The binder covers a mostly helical patch of its target, a WYL domain-containing protein from Secundilactobacillus. One helical stretch presents a cluster of leucines between a glutamine and a serine, and another adds an asparagine, a threonine and a pair of aromatic rings.

The target sequence is: MLPGGKKINYKFRYWAYPQTALDKLPNSRVTHTYPDGSVDIEGADLGAQGALLWVLSQGKNLKVIRPQSLVDLVKANLKATLAFYEDDAE

The starting design, a 64-residue minibinder, is: MSEAIRELIERIRALGEESGLRQEAADAIEIILGQAESEEELEARLRTVLTAMEELKKEEEEQS

Here is the predicted structure of the unmutated complex.
């Protein structure tokens, strides 16, 4: 049930330039930096529908750590999209 | 840029306007255009975003 505009508190791991994400994400901050240069970014008040779109746009540069509801939504969308091409796969 | 890519971009923008996700849609398009290394990758990633937006819109209409 998504009446539109629902807000989430979030945590992502991000492999691209951190300021790019910080500029787009409300109330965001880096909470951890990994040896490979990736970061954990946490924040609040992110619209759930827009989060899905932004996450998908980042591709392999971003992993959703929480909330689990967003993780599940991303996984479901990727599975549905992959299924479209499975009839063509060998 | 191919006609298929242009059509996908236009559809994503239109759904963004209808769904109140205009800036989010524009941001996703810009990011994908800057990252994709082939026309096949670009089309696939844009289609993924479009599919997600269509599913979100469908769910909202069923809530009425």
């Amino acid at each position: 049930m998504l009446p539109g505009g629902k807000k989430i508190n979030y945590k992502f791991r991000y492999w691209a330039y951190p300021q790019t994400a910080l500029d787009k994400l409300p109330n965001s901050r880096v909470t951890h930096t990994y040896p490979d240069g990736s970061v954990d970014i946490e924040g609040a008040d992110l619209g759930a529908q827009g989060a899905l779109l932004w996450v998908l746009s980042q591709g392999k540069n971003l992993k959703v750590i929480r909330p689990q509801s967003l993780v599940d939504l991303v996984k479901a969308n990727l599975k549905a999209t992959l299924a479209f091409y499975e009839d063509d796969a060998e | 840029m191919s006609e298929a890519i242009r059509e996908l971009i236009e559809r994503i923008r239109a759904l963004g306007e209808e769904s109140g996700l205009r800036q989010e849609a524009a941001d996703a398009i810009e990011i994908i255009l800057g990252q994709a290394e082939s026309e096949e990758e670009l089309e696939a990633r844009l289609r993924t975003v479009l599919t997600a937006m269509e599913e979100l819109k469908k769910e909202e209409e069923e809530q009425s």

Structures and effects on binding alike are computational judgements about a predicted interface, not measurements.

The binder meets this surface with its second and third helices. From helix 2, L21 lies against target Q49 and L53, E24 covers target G50, D27 forms a salt bridge with target K24, and I31 and I32 both rest on target S57. From helix 3, R45 hydrogen bonds to the backbone of that serine, R47 lies against target F84, and T48 meets target L56 and T81. Further along, A52 touches target L52, M53 touches target L53, and the binder's own L56 reaches target Q49 and L52. Each mutant is made from the best design so far, called the parent, and is compared with it.

The first mutant, R47K/V49L in helix 3, leaves the modelled interface about as it was. Lysine keeps the positive charge and long aliphatic stem of arginine, and it still lies against target F84. Binder V49 only grazes target L53 and L56, whereas the longer leucine makes proper contact with L53. That extra packing brings no net gain for the pair, and the starting design remains the parent.

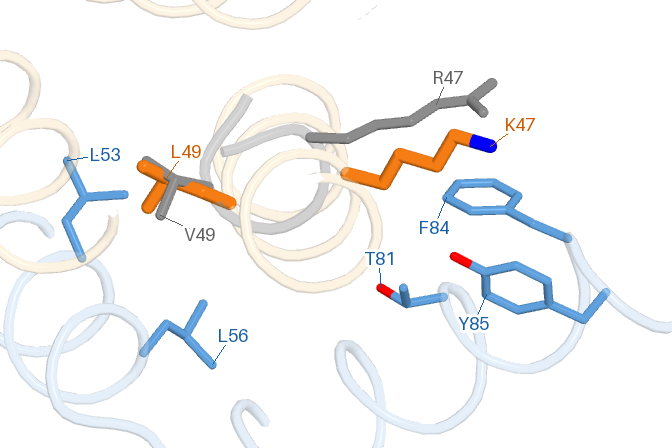
R47K/V49L is shown with target L53, L56, T81, F84 and Y85, with old side chains in gray, new ones in orange and target residues in blue. In every panel, a dashed line is a polar contact in that particular model; the text counts only contacts that most of the models share.

For E60A, near the end of helix 3, the predicted effect is neutral. The glutamate makes only glancing contact with target Q49, and alanine has no consistent partner at all. The acid appears to contribute little at this edge of the site, and the edit is not kept.

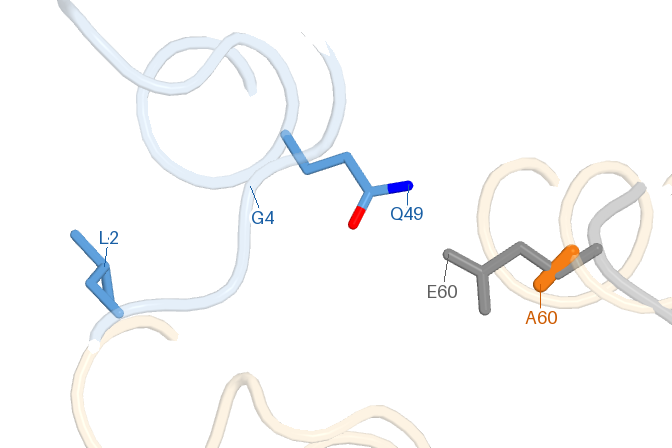
E60A is shown with target L2, G4 and Q49.

With A44I, also in helix 3, the modelled interface improves. The alanine methyl hardly reaches target Y85, but isoleucine settles against the tyrosine, and binder R47 now contacts Y85 as well. An aromatic ring offers a broad surface for a branched hydrocarbon, so the likely gain is the burial of surface that alanine leaves uncovered. This mutant becomes the parent.

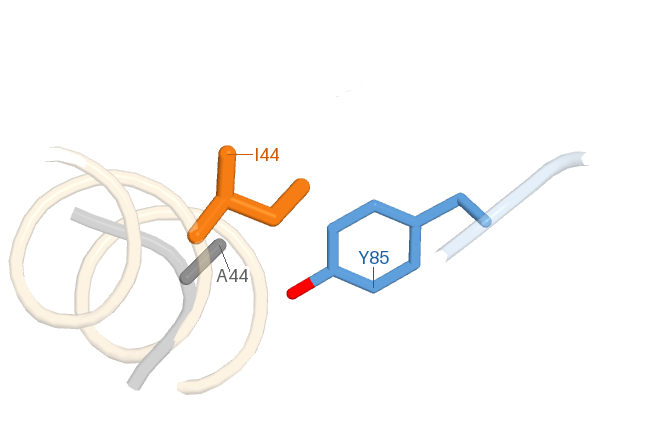
A44I is shown with target Y85.

L21Y/A25G, in helix 2, makes no appreciable difference to the modelled interface. Tyrosine keeps the leucine's contacts with target Q49 and L53 and extends to G50, while glycine gives up the alanine's faint contact with target L53. Around them, binder E24 shifts from target G50 to L53, and binder L56 also picks up target L53. Position 21 can therefore hold a large ring, at least with glycine one turn away, but the rearrangement offers no advantage and is set aside.

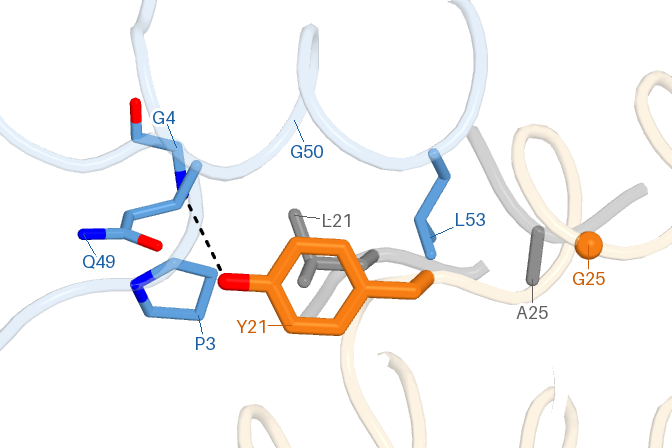
L21Y/A25G is shown with target P3, G4, Q49, G50 and L53.

The next mutant is E24N, and its predicted effect is negligible. Asparagine sits over target G50 just as glutamate does. Since a shorter, uncharged side chain serves equally well, the negative charge is probably unimportant here. The parent keeps E24.

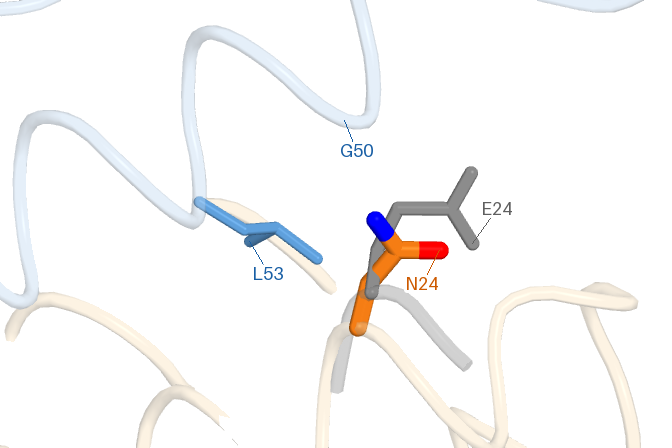
E24N is shown with target G50 and L53.

A28T/E43M changes both contact helices, and the modelled interface deteriorates. Binder A28 lies just within reach of target L53 and S57, and threonine presses more closely on S57. Position 43 stays at the fringe of target Y85 with either side chain, and binder T48 gains a hydrogen bond to target T81. These contacts do not explain the loss. A β-branched residue may sit poorly in helix 2, or methionine may be a poor replacement for a charged residue at the rim, but the pair cannot separate these possibilities. Neither edit goes forward.

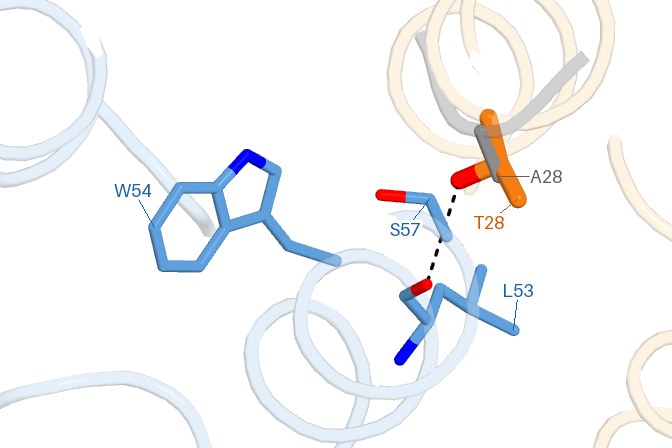
A28T is shown with target L53, W54 and S57.

E60F has a negative predicted effect. In the current parent the glutamate has no lasting contact with the target, while phenylalanine reaches target Q49. An added contact is not necessarily a useful one: the ring meets a polar side chain at the edge of the site and may remain largely exposed. Because alanine is tolerated here, the cost more likely comes from adding the ring than from removing the acid. The parent is unchanged.

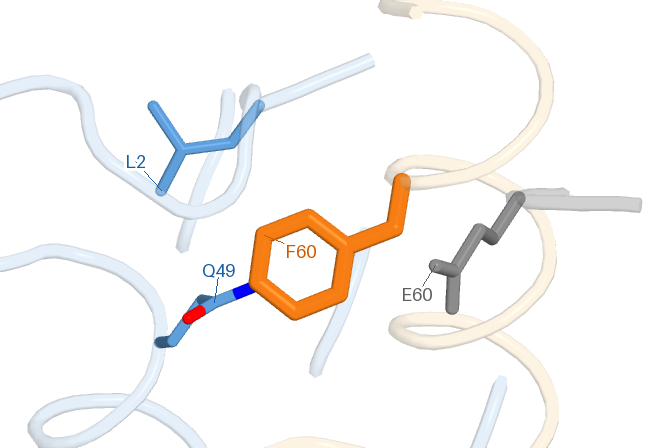
E60F is shown with target L2 and Q49.

The modelled interface deteriorates with I31T/T51R. Threonine at 31 still touches target S57, though it has less nonpolar surface to offer than isoleucine. Binder T51 skims target N77, A80, T81 and F84, whereas arginine settles against A80. Elsewhere, binder T48 again hydrogen bonds to target T81, and binder R47 loses target Y85. Thinner packing at 31 or a bulky charge disturbing the aromatic end of the site could each be responsible, and both edits are dropped.

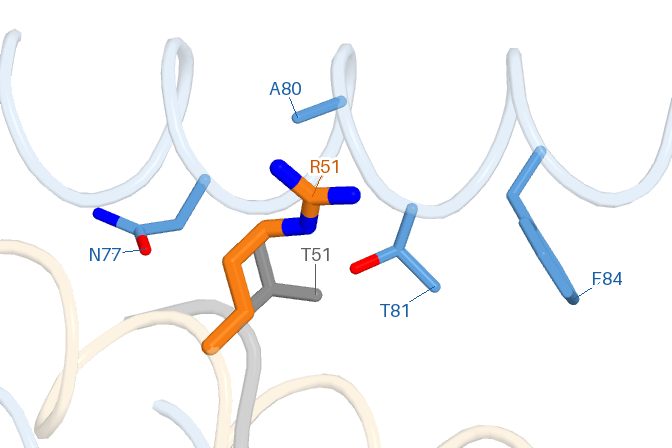
T51R is shown with target N77, A80, T81 and F84.

For the single edit L21T, the predicted effect is strongly negative. The parent's leucine lies across target Q49 and L53, but with threonine the binder can no longer be placed reliably on the target, so there are no new contacts to interpret. Threonine is short, polar and less comfortable in a helix. Given that tyrosine is accommodated, position 21 seems to need enough reach and nonpolar surface to cover this end of the leucine cluster. L21 stays.

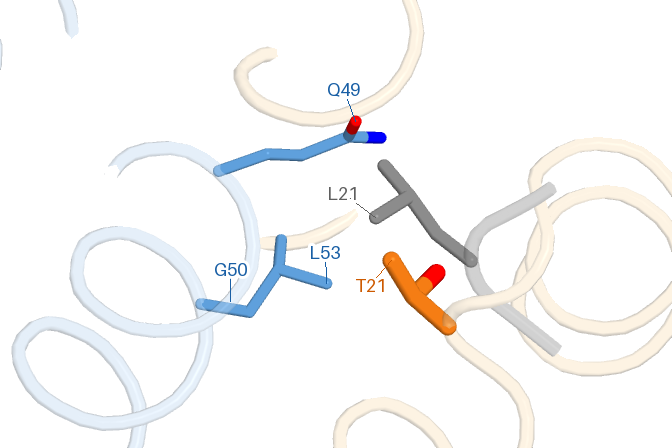
L21T is shown with target Q49, G50 and L53.

With L21M at the same position, the modelled interface deteriorates, though less severely. Methionine preserves the contacts with target Q49 and L53 and adds target L2, while binder R47 loses target Y85 at the other end of the site. Hydrophobic character alone is evidently not enough. A flexible methionine may fill the space less well than a leucine or a rigid ring, although the local contacts show no clear defect. The parent again keeps its leucine.

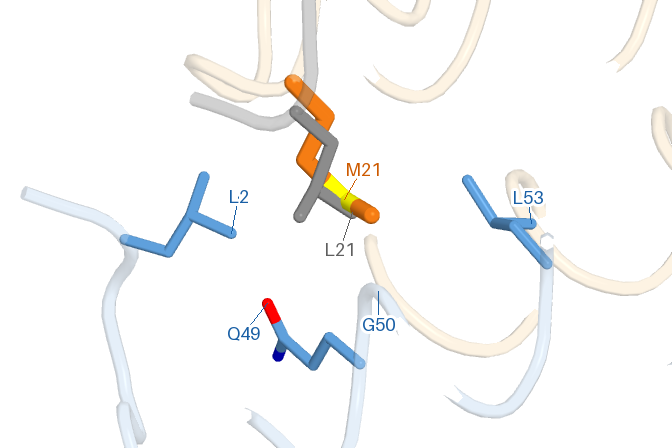
L21M is shown with target L2, Q49, G50 and L53.

A25L/Q63R causes the modelled interface to deteriorate sharply. In the parent, binder A25 in helix 2 just brushes target L53, and Q63 in the binder's tail just brushes target P3. The mutant has no dependable bound arrangement. One plausible reading is that leucine is too large for the space beside target L53, where alanine and glycine both fit, but a contribution from the new arginine cannot be excluded. The pair is discarded.

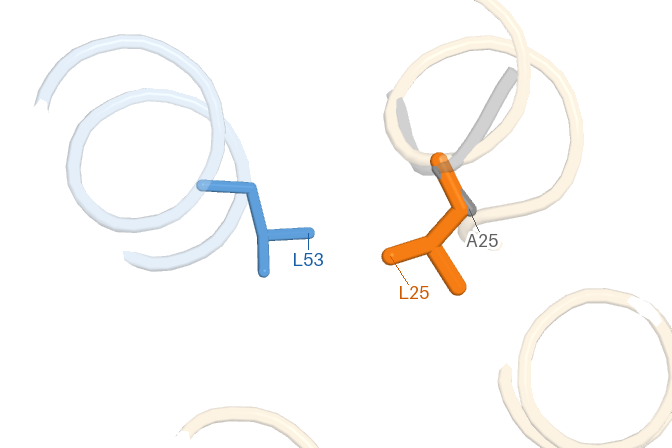
A25L is shown with target L53.

E24V/A52I has a large negative predicted effect. The parent's E24 covers target G50 and its A52 sits against target L52, while the mutant's placement is too uncertain to describe. Where a methyl group already reaches the target, isoleucine could wedge the helices apart. Valine at 24 could also hurt, since tolerance of a polar asparagine says little about a β-branched hydrophobe. Neither edit is retained.

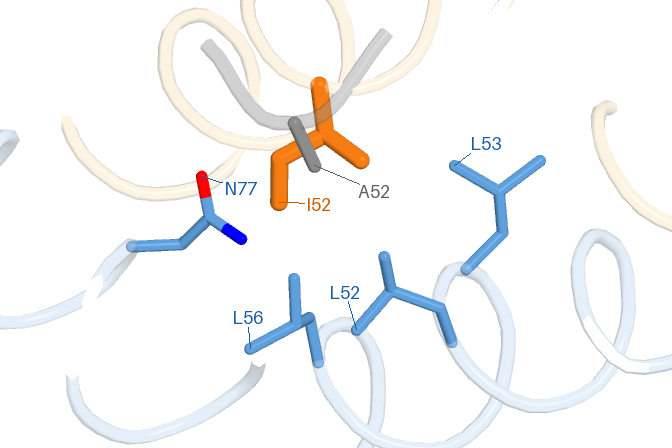
A52I is shown with target L52, L53, L56 and N77.

With R47Q, the modelled interface holds steady. Arginine contacts target F84 and Y85, and glutamine contacts target T81 and F84. Arginine, lysine and glutamine all reach F84, which suggests that their shared methylene stem matters more than the charge at the tip. R47 remains in the parent.

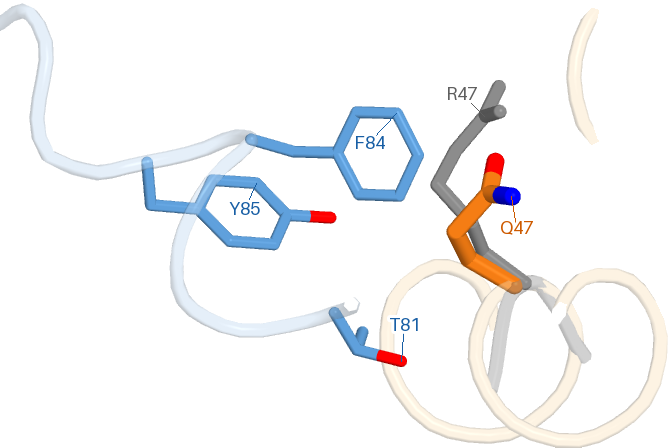
R47Q is shown with target T81, F84 and Y85.

T48A/V49I changes adjacent residues in helix 3, and the predicted effect is positive. In the parent, T48 rests on target L56. Alanine instead lies against target T81, and its backbone hydrogen bonds to target N77. Meanwhile, isoleucine at 49 turns the valine's marginal contacts with target L53 and L56 into full packing. The smaller residue may let helix 3 seat more closely while its larger neighbour takes over the leucine surface. Leucine at 49, tried earlier, engages only target L53, so shape may matter too, but neither of the present edits is tested alone. Both join A44I in the new parent.

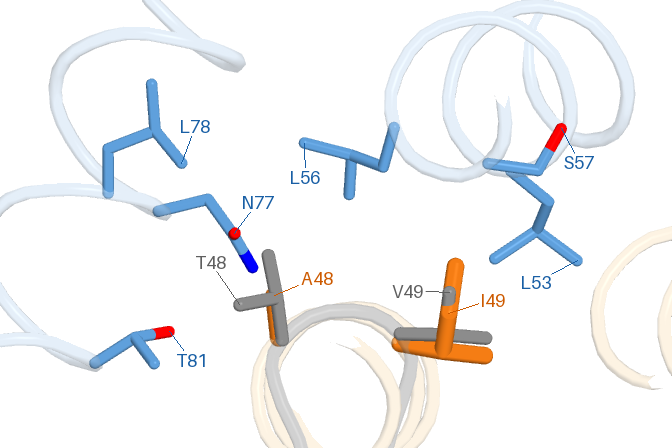
T48A/V49I is shown with target L53, L56, S57, N77, L78 and T81.

The binder edit M53L leaves the modelled interface essentially unchanged. Either side chain lies against target L53, and the two are similar in volume and hydrophobicity, so this contact seems indifferent to the change in shape. The methionine is kept.

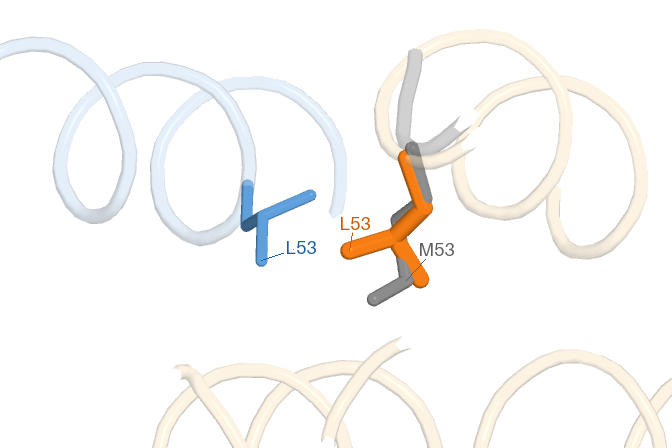
Binder M53L is shown with target L53.

One turn further along the binder, L56M improves the modelled interface. In this parent, binder L56 has firm contact only with target Q49, whereas methionine spreads across Q49, L52 and L53. Its longer, unbranched chain can probably follow the leucine cluster more closely. Binder E43 also gains packing and a hydrogen bond with target Y85, far from the edit, which hints at a small adjustment of the whole helix. The same substitution is unfavourable at position 21, so its value depends on the surroundings. M56 is carried forward.

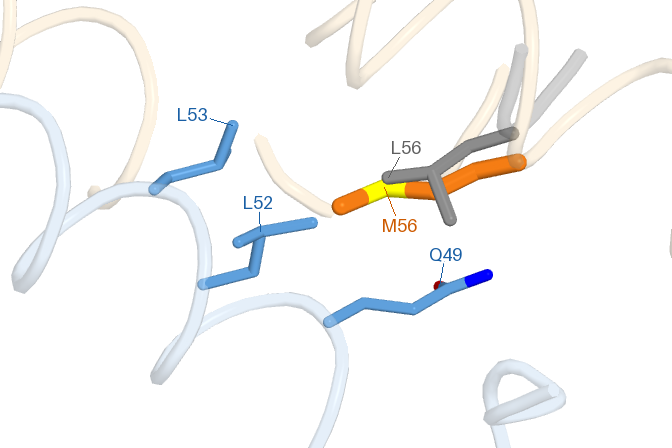
Binder L56M is shown with target Q49, L52 and L53.

With R45L/A48H, the modelled interface deteriorates greatly. Leucine cannot make the arginine's hydrogen bond to the backbone of target S57 and only grazes target G59. Histidine keeps the backbone hydrogen bond to target N77, contacts target L78 and T81, and hydrogen bonds to T81. Elsewhere, binder Q35 bonds to the backbone of target S57, binder I49 reaches that serine, and binder E59 meets target M1, while binder E43 loses its packing against target Y85. These scattered changes may reflect a displaced binder more than a closer fit. Loss of the arginine, crowding at 48 or both could be the cause, and the parent stands.

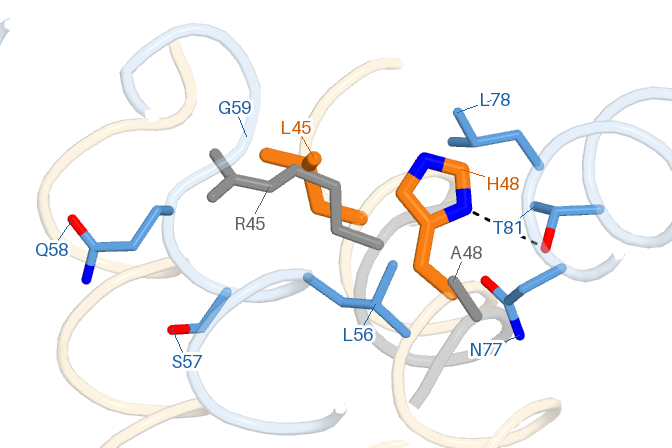
R45L/A48H is shown with target L56, S57, Q58, G59, N77, L78 and T81.

For I32V, in helix 2, the predicted effect is neutral. Valine is one carbon smaller but still meets target S57. Binder I49 loses its packing against target L53 and L56 with no evident penalty, which the contacts do not explain and which is a further reason not to credit I49 alone for the earlier gain. The parent keeps I32.

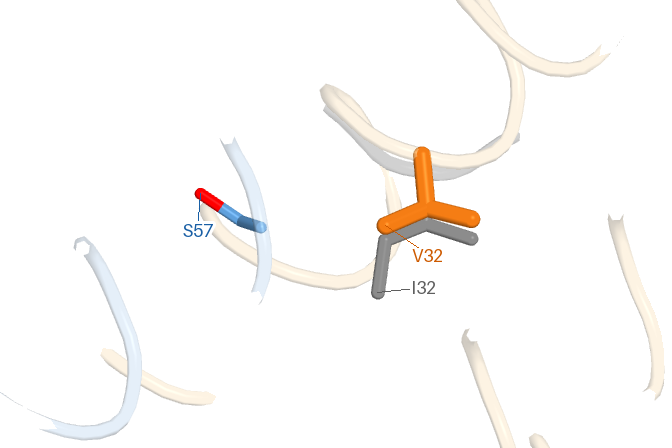
I32V is shown with target S57.

The best design overall is A44I/T48A/V49I/L56M. Its modelled interface is greatly improved over that of the starting design and is predicted with confidence.

Its sequence is: MSEAIRELIERIRALGEESGLRQEAADAIEIILGQAESEEELEIRLRAILTAMEEMKKEEEEQS

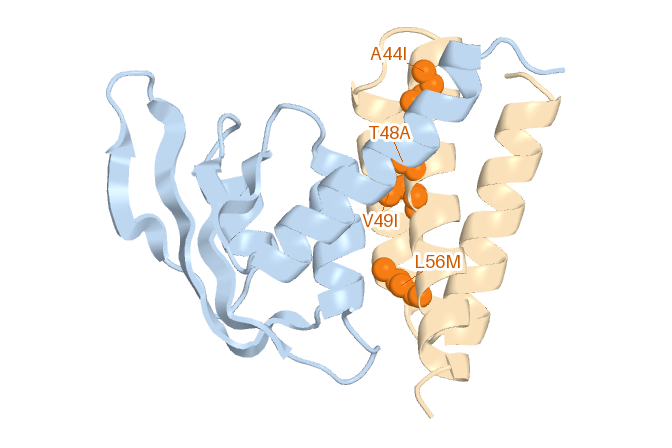
The whole final complex is shown with the target in pale blue, the binder in pale orange and the side chains of A44I/T48A/V49I/L56M as orange spheres.

For this target, the predictions favor a binder whose helix 3 lays well-fitted nonpolar side chains along the whole patch. That means isoleucine at 44 against target Y85, alanine at 48 paired with isoleucine at 49 over target T81, L53 and L56, and methionine at 56 across target Q49, L52 and L53. On helix 2, they favor leucine at 21 over methionine and especially threonine, with tyrosine tolerated alongside glycine at 25. Polar contacts surround this core in the best design: binder D27 with target K24, binder R45 with the backbone of target S57, binder E43 with target Y85, and the backbone of binder A48 with target N77. There is some freedom at binder positions 24, 32, 47 and 53, which accept asparagine, valine, glutamine and leucine respectively.

The predictions argue against phenylalanine at binder position 60 on the rim. With the caution that the evidence comes from paired edits, they also favor keeping binder positions 25, 28, 48 and 52 small, retaining I31 and R45, and avoiding arginine at 51. Added bulk is favored in some places where it reaches uncovered nonpolar surface on the target, but extra contacts alone do not make a better modelled interface.